# Editing a minibinder against a putative gamma-glutamylcyclotransferase

The target is a putative gamma-glutamylcyclotransferase from a Gammaproteobacteria bacterium.

Target sequence: MYSVFTYGTLQINEIMQSITGKVFEANYGLLENHARYVIKNKVFPGIIPEPGSIVKGVIYHGIDPISLQYLDAFEDDLYERQTLLIFDKLGNELTAEVYIVNNKYRRLLAGKAWDLDTFRRSHLGPYLASCRRFHNSMSREIHGT

Starting binder: SPTLPELLEEYSRLRAELRADFVASDDPGDERSEEFQRIDERIKRVAPEILRARAEEERRRLQ

All structures and binding effects here are computed predictions, not measurements.

## Round 1: E41A

The starting binder is our first lead. Its Glu41, in helix 2, has no steady contact with the target. E41A likely makes the binder neither tighter nor looser. Alanine also stays clear of the target, suggesting that this side chain matters little. The edit is not kept.

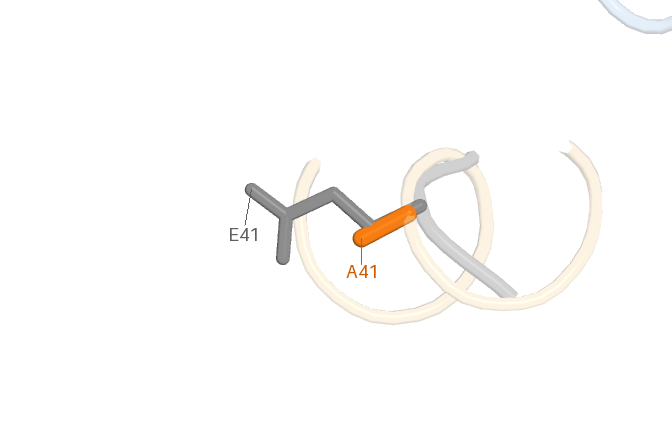
E41A, with no target residue near enough to draw; close-ups show old side chains in gray, new ones in orange and target residues in blue. The close-ups each come from a single predicted structure, whose polar contacts are dashed; some don't hold up in repeat predictions, and the text doesn't count them.

## Round 2: A47S

Binder Ala47, in helix 2, grazes target Pro51 and Gly52. If A47S is made, the binder is predicted to bind about equally well. Serine keeps the same glancing contact, and its hydroxyl apparently finds no partner. The current lead stays.

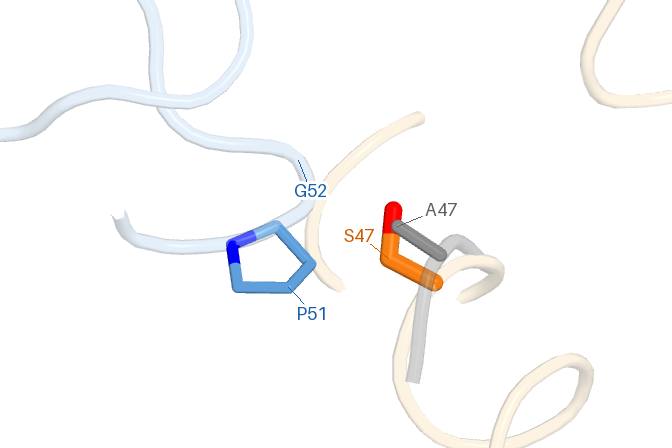
A47S beside target Pro51 and Gly52.

## Round 3: P28T + S33Y + K44S + L51M

In the binder's loop, Pro28 rests against target Tyr28 and Lys89 and makes a backbone hydrogen bond to target Lys56, which Ser33 brushes. In helix 2, Lys44 meets target Ser53, and Leu51 meets target Pro51.

Should these edits be adopted, the target is expected to be held far more weakly. No reliable bound arrangement emerges, and the set is dropped. Losing proline's rigidity may loosen the loop, but no single edit can be blamed.

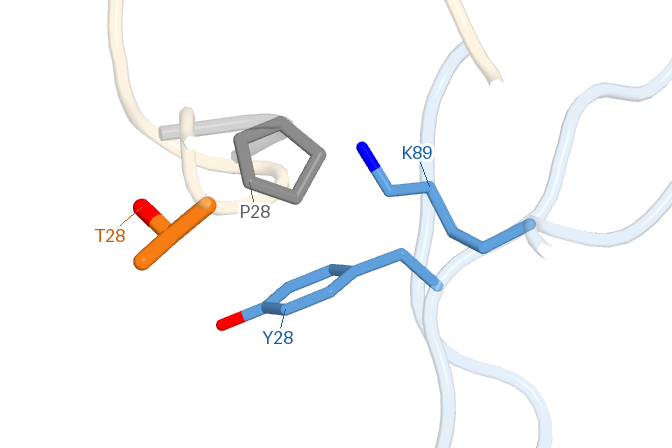
P28T with target Tyr28 and Lys89.

## Round 4: R15Q + F22M + D30E + F36N

On binder helix 1, Arg15 forms salt bridges with target Glu32 and Glu93, while Phe22 nestles among target Tyr28, Gly29, Leu30, Phe87, Asp88 and Lys89. The binder's loop residue Asp30 makes a backbone hydrogen bond to target Lys56, and Phe36 of helix 2 lies against target Leu30 and Lys56.

The predicted effect on binding is strongly negative, and the variant, which cannot be placed with confidence, is discarded. Removing aromatic packing and charge pairing together plausibly strips away too much of the interface.

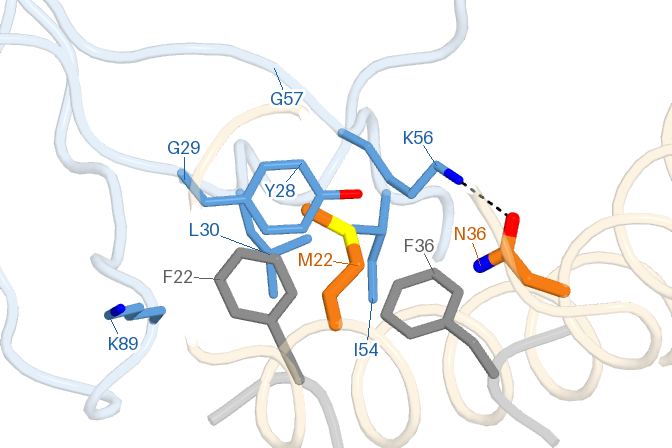
F22M and F36N with target Tyr28, Gly29, Leu30, Ile54, Lys56, Gly57 and Lys89.

## Round 5: R32F + R42A

The binder's loop residue Arg32 skims target Asp117, while Arg42 in helix 2 has no steady partner. Our model estimates that the pair diminishes binding, so the current lead stays.

Phe32 leans on target Lys56, but the binder loses Asp30's backbone bond to that lysine and Glu31's salt bridge to target Arg36. A backbone bond to target Lys89 also shifts from binder Val23 to Phe22. The new packing may come at the cost of the loop's fit.

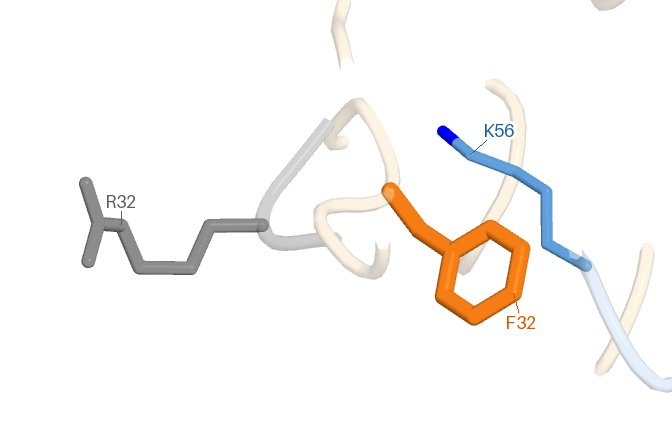
R32F with target Lys56, the old binder laid onto the new pose.

## Round 6: S25A + D30T

In the binder's loop, Ser25 and Asp30 make backbone hydrogen bonds to target Lys89 and Lys56, respectively. These edits likely make a looser binder, and are not kept.

Ala25 retains its bond, but Thr30 loses contact, and binder Lys44 leaves target Ser53. Branched threonine may favor a different loop shape, though its effect is not isolated.

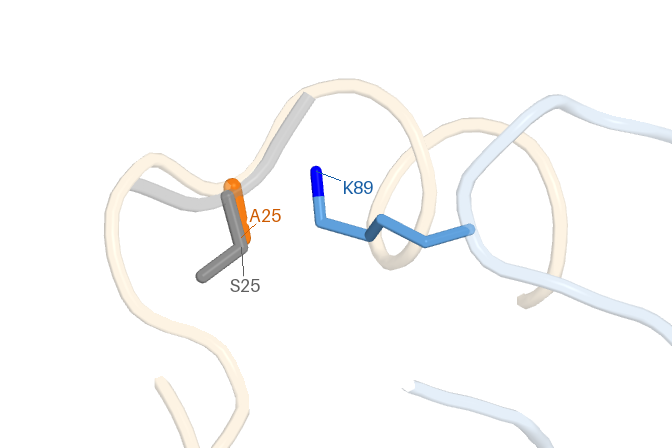
S25A with target Lys89.

## Round 7: V23A

Binder Val23, in helix 1, presses against target Phe87 and makes a backbone hydrogen bond to target Lys89. If V23A is made, binding is predicted to be much worse, with no dependable docking. In this sequence, at least, the binder seems to rely on valine's extra nonpolar surface. Valine stays.

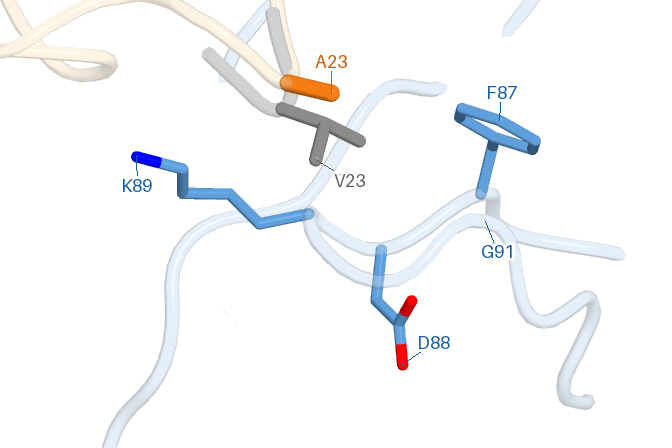
V23A with target Phe87, Asp88, Lys89 and Gly91.

## Round 8: V23A + R32H + D40M + L51S

The same edit beside target Phe87 now has company. Binder Arg32 skims target Asp117, Asp40 in helix 2 grazes target Gly52 and Ile54, and Leu51 covers target Pro51. Should the set be adopted, the target is expected to be held about as tightly as by the current lead, which stays.

Ala23 only brushes target Lys89 and Ser51 loses contact, but His32 hydrogen-bonds to target Asp115 and Met40 settles against target Ile54. These gains may offset the missing valine: an edit's cost depends on its context.

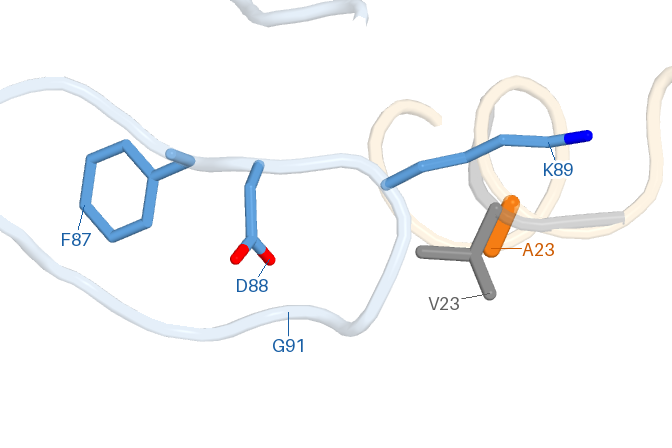
V23A near target Phe87, Asp88, Lys89 and Gly91.

## Round 9: S33E + E34R

The binder's loop residue Ser33 lightly touches target Lys56, and Glu34 in helix 2 has no steady contact. The computed effect on binding is positive, and this variant becomes the current lead.

The contacts are unchanged and do not explain the gain. Glu33 might be attracted to target Lys56, or the pair might steady the start of helix 2.

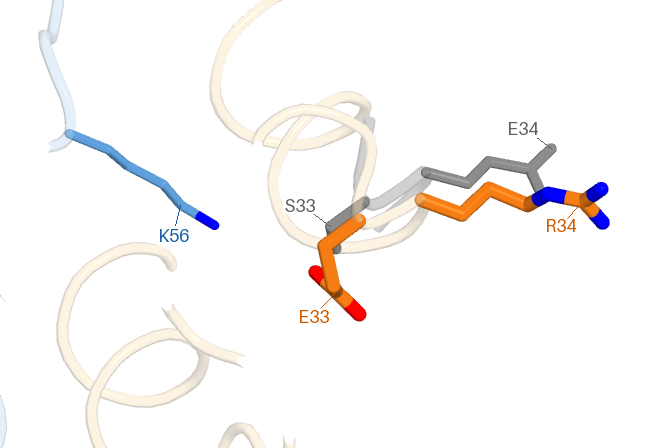
S33E and E34R with target Lys56.

## Round 10: S1M + S12E + R19K + D40K

Binder Ser1, at the chain's tip, and Ser12, in helix 1, lack steady contacts. Arg19, on the same helix, forms salt bridges with target Glu32 and Glu93 and lies against target Phe87 and Glu93. Binder Asp40 grazes target Gly52 and Ile54. Our model estimates that the set boosts binding, so it is carried forward.

Met1 and Glu12 stay clear, while Lys19 keeps the salt bridges and the Phe87 contact. Lys40 hydrogen-bonds to the backbone of target Ile54 and packs against that residue, as binder Ile43 now does too. This may outweigh binder Arg15's lost bridge to target Glu93.

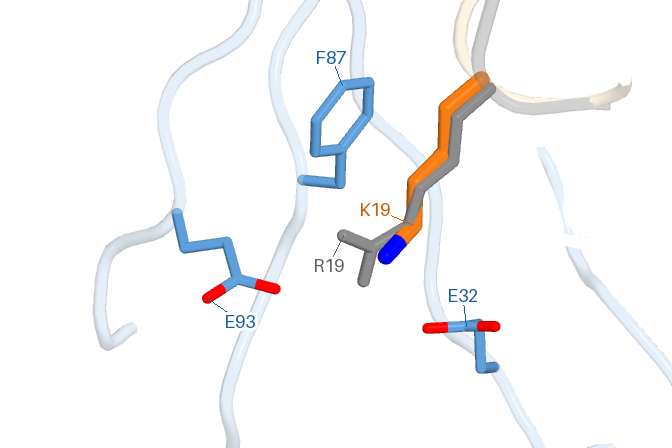
R19K with target Glu32, Phe87 and Glu93.

## Round 11: L18W + K19W + E31W + R32H

On binder helix 1, Leu18 touches target Ile54, and Lys19 pairs with target Glu32 and Glu93. In the loop, Glu31 pairs with target Arg36, and Arg32 now brushes target Asp115.

These edits likely make a far looser binder. No credible complex emerges, and they are dropped. Tryptophans cannot replace the salt bridges, and their bulk may crowd the interface.

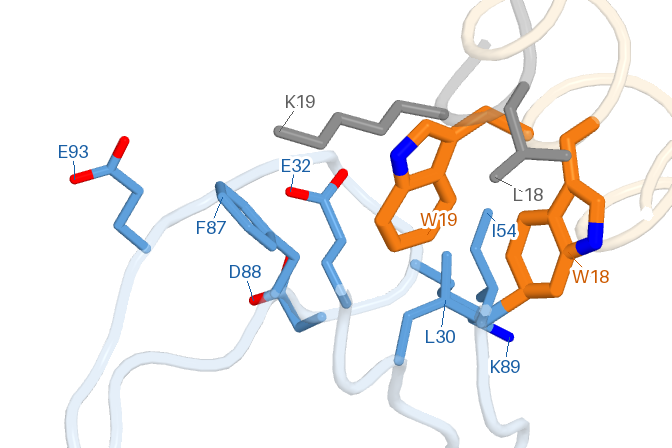
K19W and L18W with target Leu30, Glu32, Ile54, Phe87, Asp88, Lys89 and Glu93.

## Round 12: P48D

Binder Pro48 sits within helix 2, without steady target contact. If P48D is made, the binder is predicted to bind better, and the edit joins the current lead.

Asp48 makes no steady contact either. However, binder Lys44 now hydrogen-bonds to the backbone of target Pro51 and rests on target Gly52, while Lys40 loses its packing against target Ile54. Proline disrupts helices, so replacing it may let helix 2 seat better.

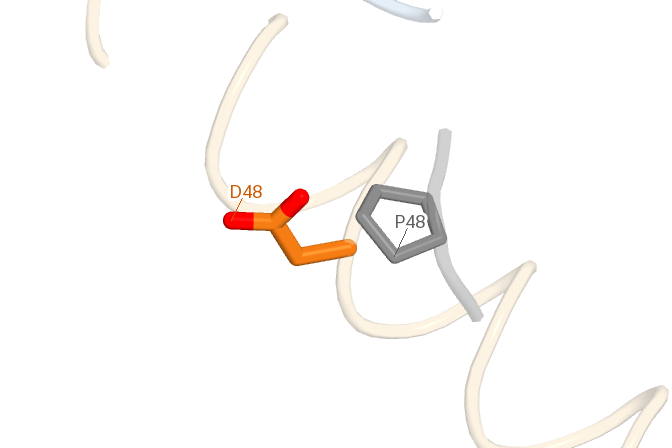
P48D, with no target residue near enough to draw.

## Round 13: K19R + S25Q + K40Y + A47G

Binder Lys19 pairs with target Glu32 and Glu93, and Ser25 makes a backbone bond to target Lys89. Binder Lys40 bonds to the backbone of target Ile54, and Ala47 grazes target Pro51 and Gly52. Should these edits be adopted, the target is expected to be held much more weakly, so the current lead stays.

Arg19, Gln25 and Tyr40 preserve those bonds, but Gly47 loses contact and binder Pro28 lets go of target Tyr28, Lys56 and Lys89. A displaced loop, or a helix softened by glycine, could be responsible.

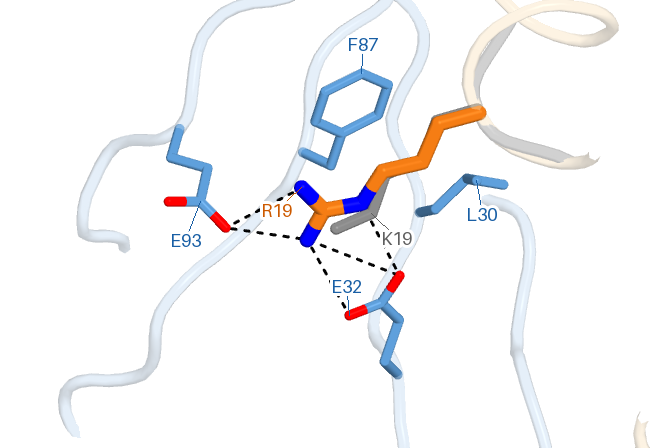
K19R with target Leu30, Glu32, Phe87 and Glu93.

## Round 14: P28A + E31A + E33P + K44P

Binder Pro28 engages target Tyr28, Lys56 and Lys89, Glu31 pairs with target Arg36, Glu33 brushes target Lys56, and Lys44 holds target Pro51 and Gly52. The modelled effect on binding is strongly negative, and the set is rejected.

Ala28 retains only target Tyr28 and Pro44 only target Gly52, while Ala31 and Pro33 have no steady partners. Binder Asp30 and Lys40 also lose their hydrogen bonds. The moved prolines may distort both loop and helix, compounding the lost salt bridge.

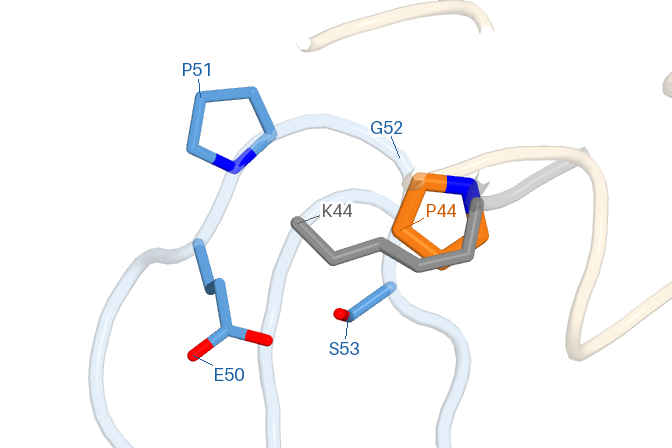
K44P with target Glu50, Pro51, Gly52 and Ser53.

## Round 15: F22L + R32K + K44V + L51E

Binder Phe22 fills the patch around target Leu30 and Phe87, and Arg32 now forms a salt bridge with target Asp115. Binder Lys44 and Leu51 contact the target loop around Pro51.

Our model estimates that these edits sharply diminish binding, leaving no trustworthy placement, and they are not kept. Leucine may cover the patch less fully than a ring, and helix 2 may lose its grip, but these effects cannot be separated.

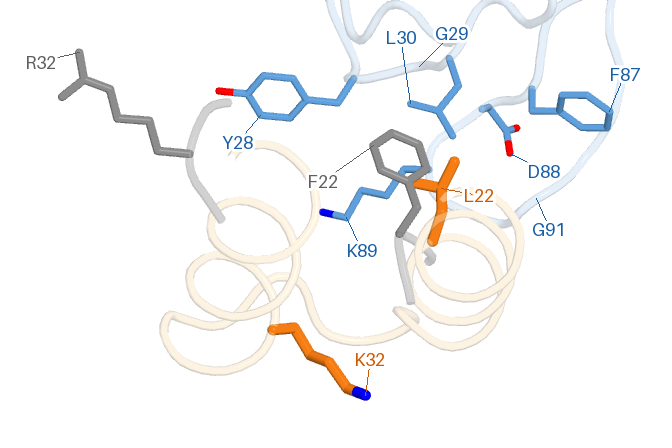
F22L and R32K with target Tyr28, Gly29, Leu30, Phe87, Asp88, Lys89 and Gly91.

## Round 16: R32Q

Here only binder Arg32, the partner of target Asp115, changes. R32Q likely makes a looser binder, so arginine stays.

Neutral Gln32 finds no steady contact, and binder Pro28 slips from target Tyr28 and Lys56. As in round 5, nearby loop contacts suffer, suggesting that position 32 helps seat the loop as well as supplying charge.

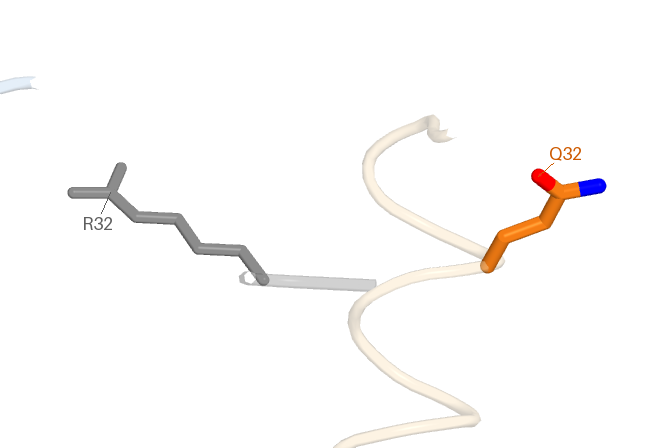
R32Q, the old binder laid onto the new pose, with no target residue near enough to draw.

## Round 17: L18F + F22H

Binder Leu18 rests on target Ile54, and Phe22 spans the patch around target Leu30 and Phe87. If both edits are made, binding is predicted to be far worse, with no convincing bound structure. Histidine may be too polar for that patch, or phenylalanine too bulky at position 18. Neither edit is kept.

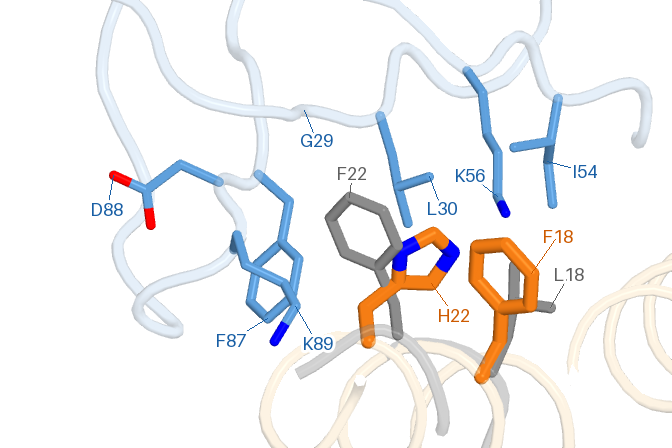
F22H and L18F, laid onto the earlier design's pose, with target Gly29, Leu30, Ile54, Lys56, Phe87, Asp88 and Lys89.

## S1M + S12E + R19K + S33E + E34R + D40K + P48D

The best design combines rounds 9, 10 and 12. It is predicted to bind far better than the start, with a confidently modelled interface.

Final binder: MPTLPELLEEYERLRAELKADFVASDDPGDEREREFQRIKERIKRVADEILRARAEEERRRLQ

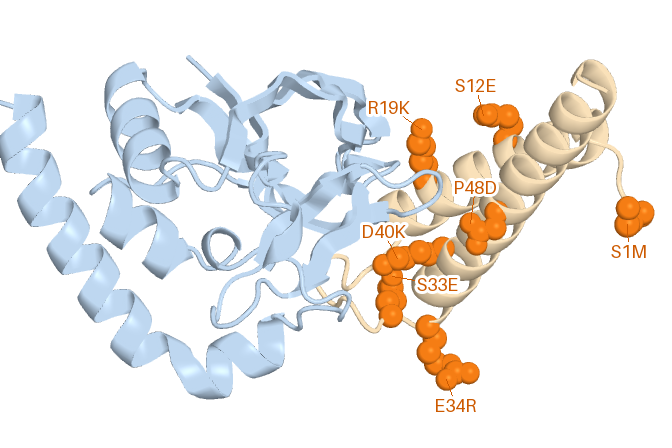
The final complex, with the target pale blue, the binder pale orange and side chains that differ from the start as orange spheres.

## What this target wants from a binder

On helix 1, the predictions favor a nonpolar center: Phe22 in the patch around target Leu30 and Phe87, flanked by Leu18 and Val23. Beside it, positive side chains at binder positions 15 and 19 meet the acidic site formed by target Glu32 and Glu93.

In the binder's loop, they favor Pro28 and Asp30 for backbone bonds to target Lys56, Glu31 facing target Arg36, and Arg32 facing target Asp115. The binder's Glu33 and Arg34 help as a pair, for unclear reasons.

On helix 2, they favor nonpolar Phe36, Ile43 and Leu51, long hydrogen-bond donors at positions 40 and 44 that reach the target's backbone, and aspartate over proline at 48.

The predictions disfavor replacing Phe22, enlarging Leu18, removing salt bridges, and putting proline or glycine into helix 2. Most of these warnings come from combined edits, so they are less certain for any one position.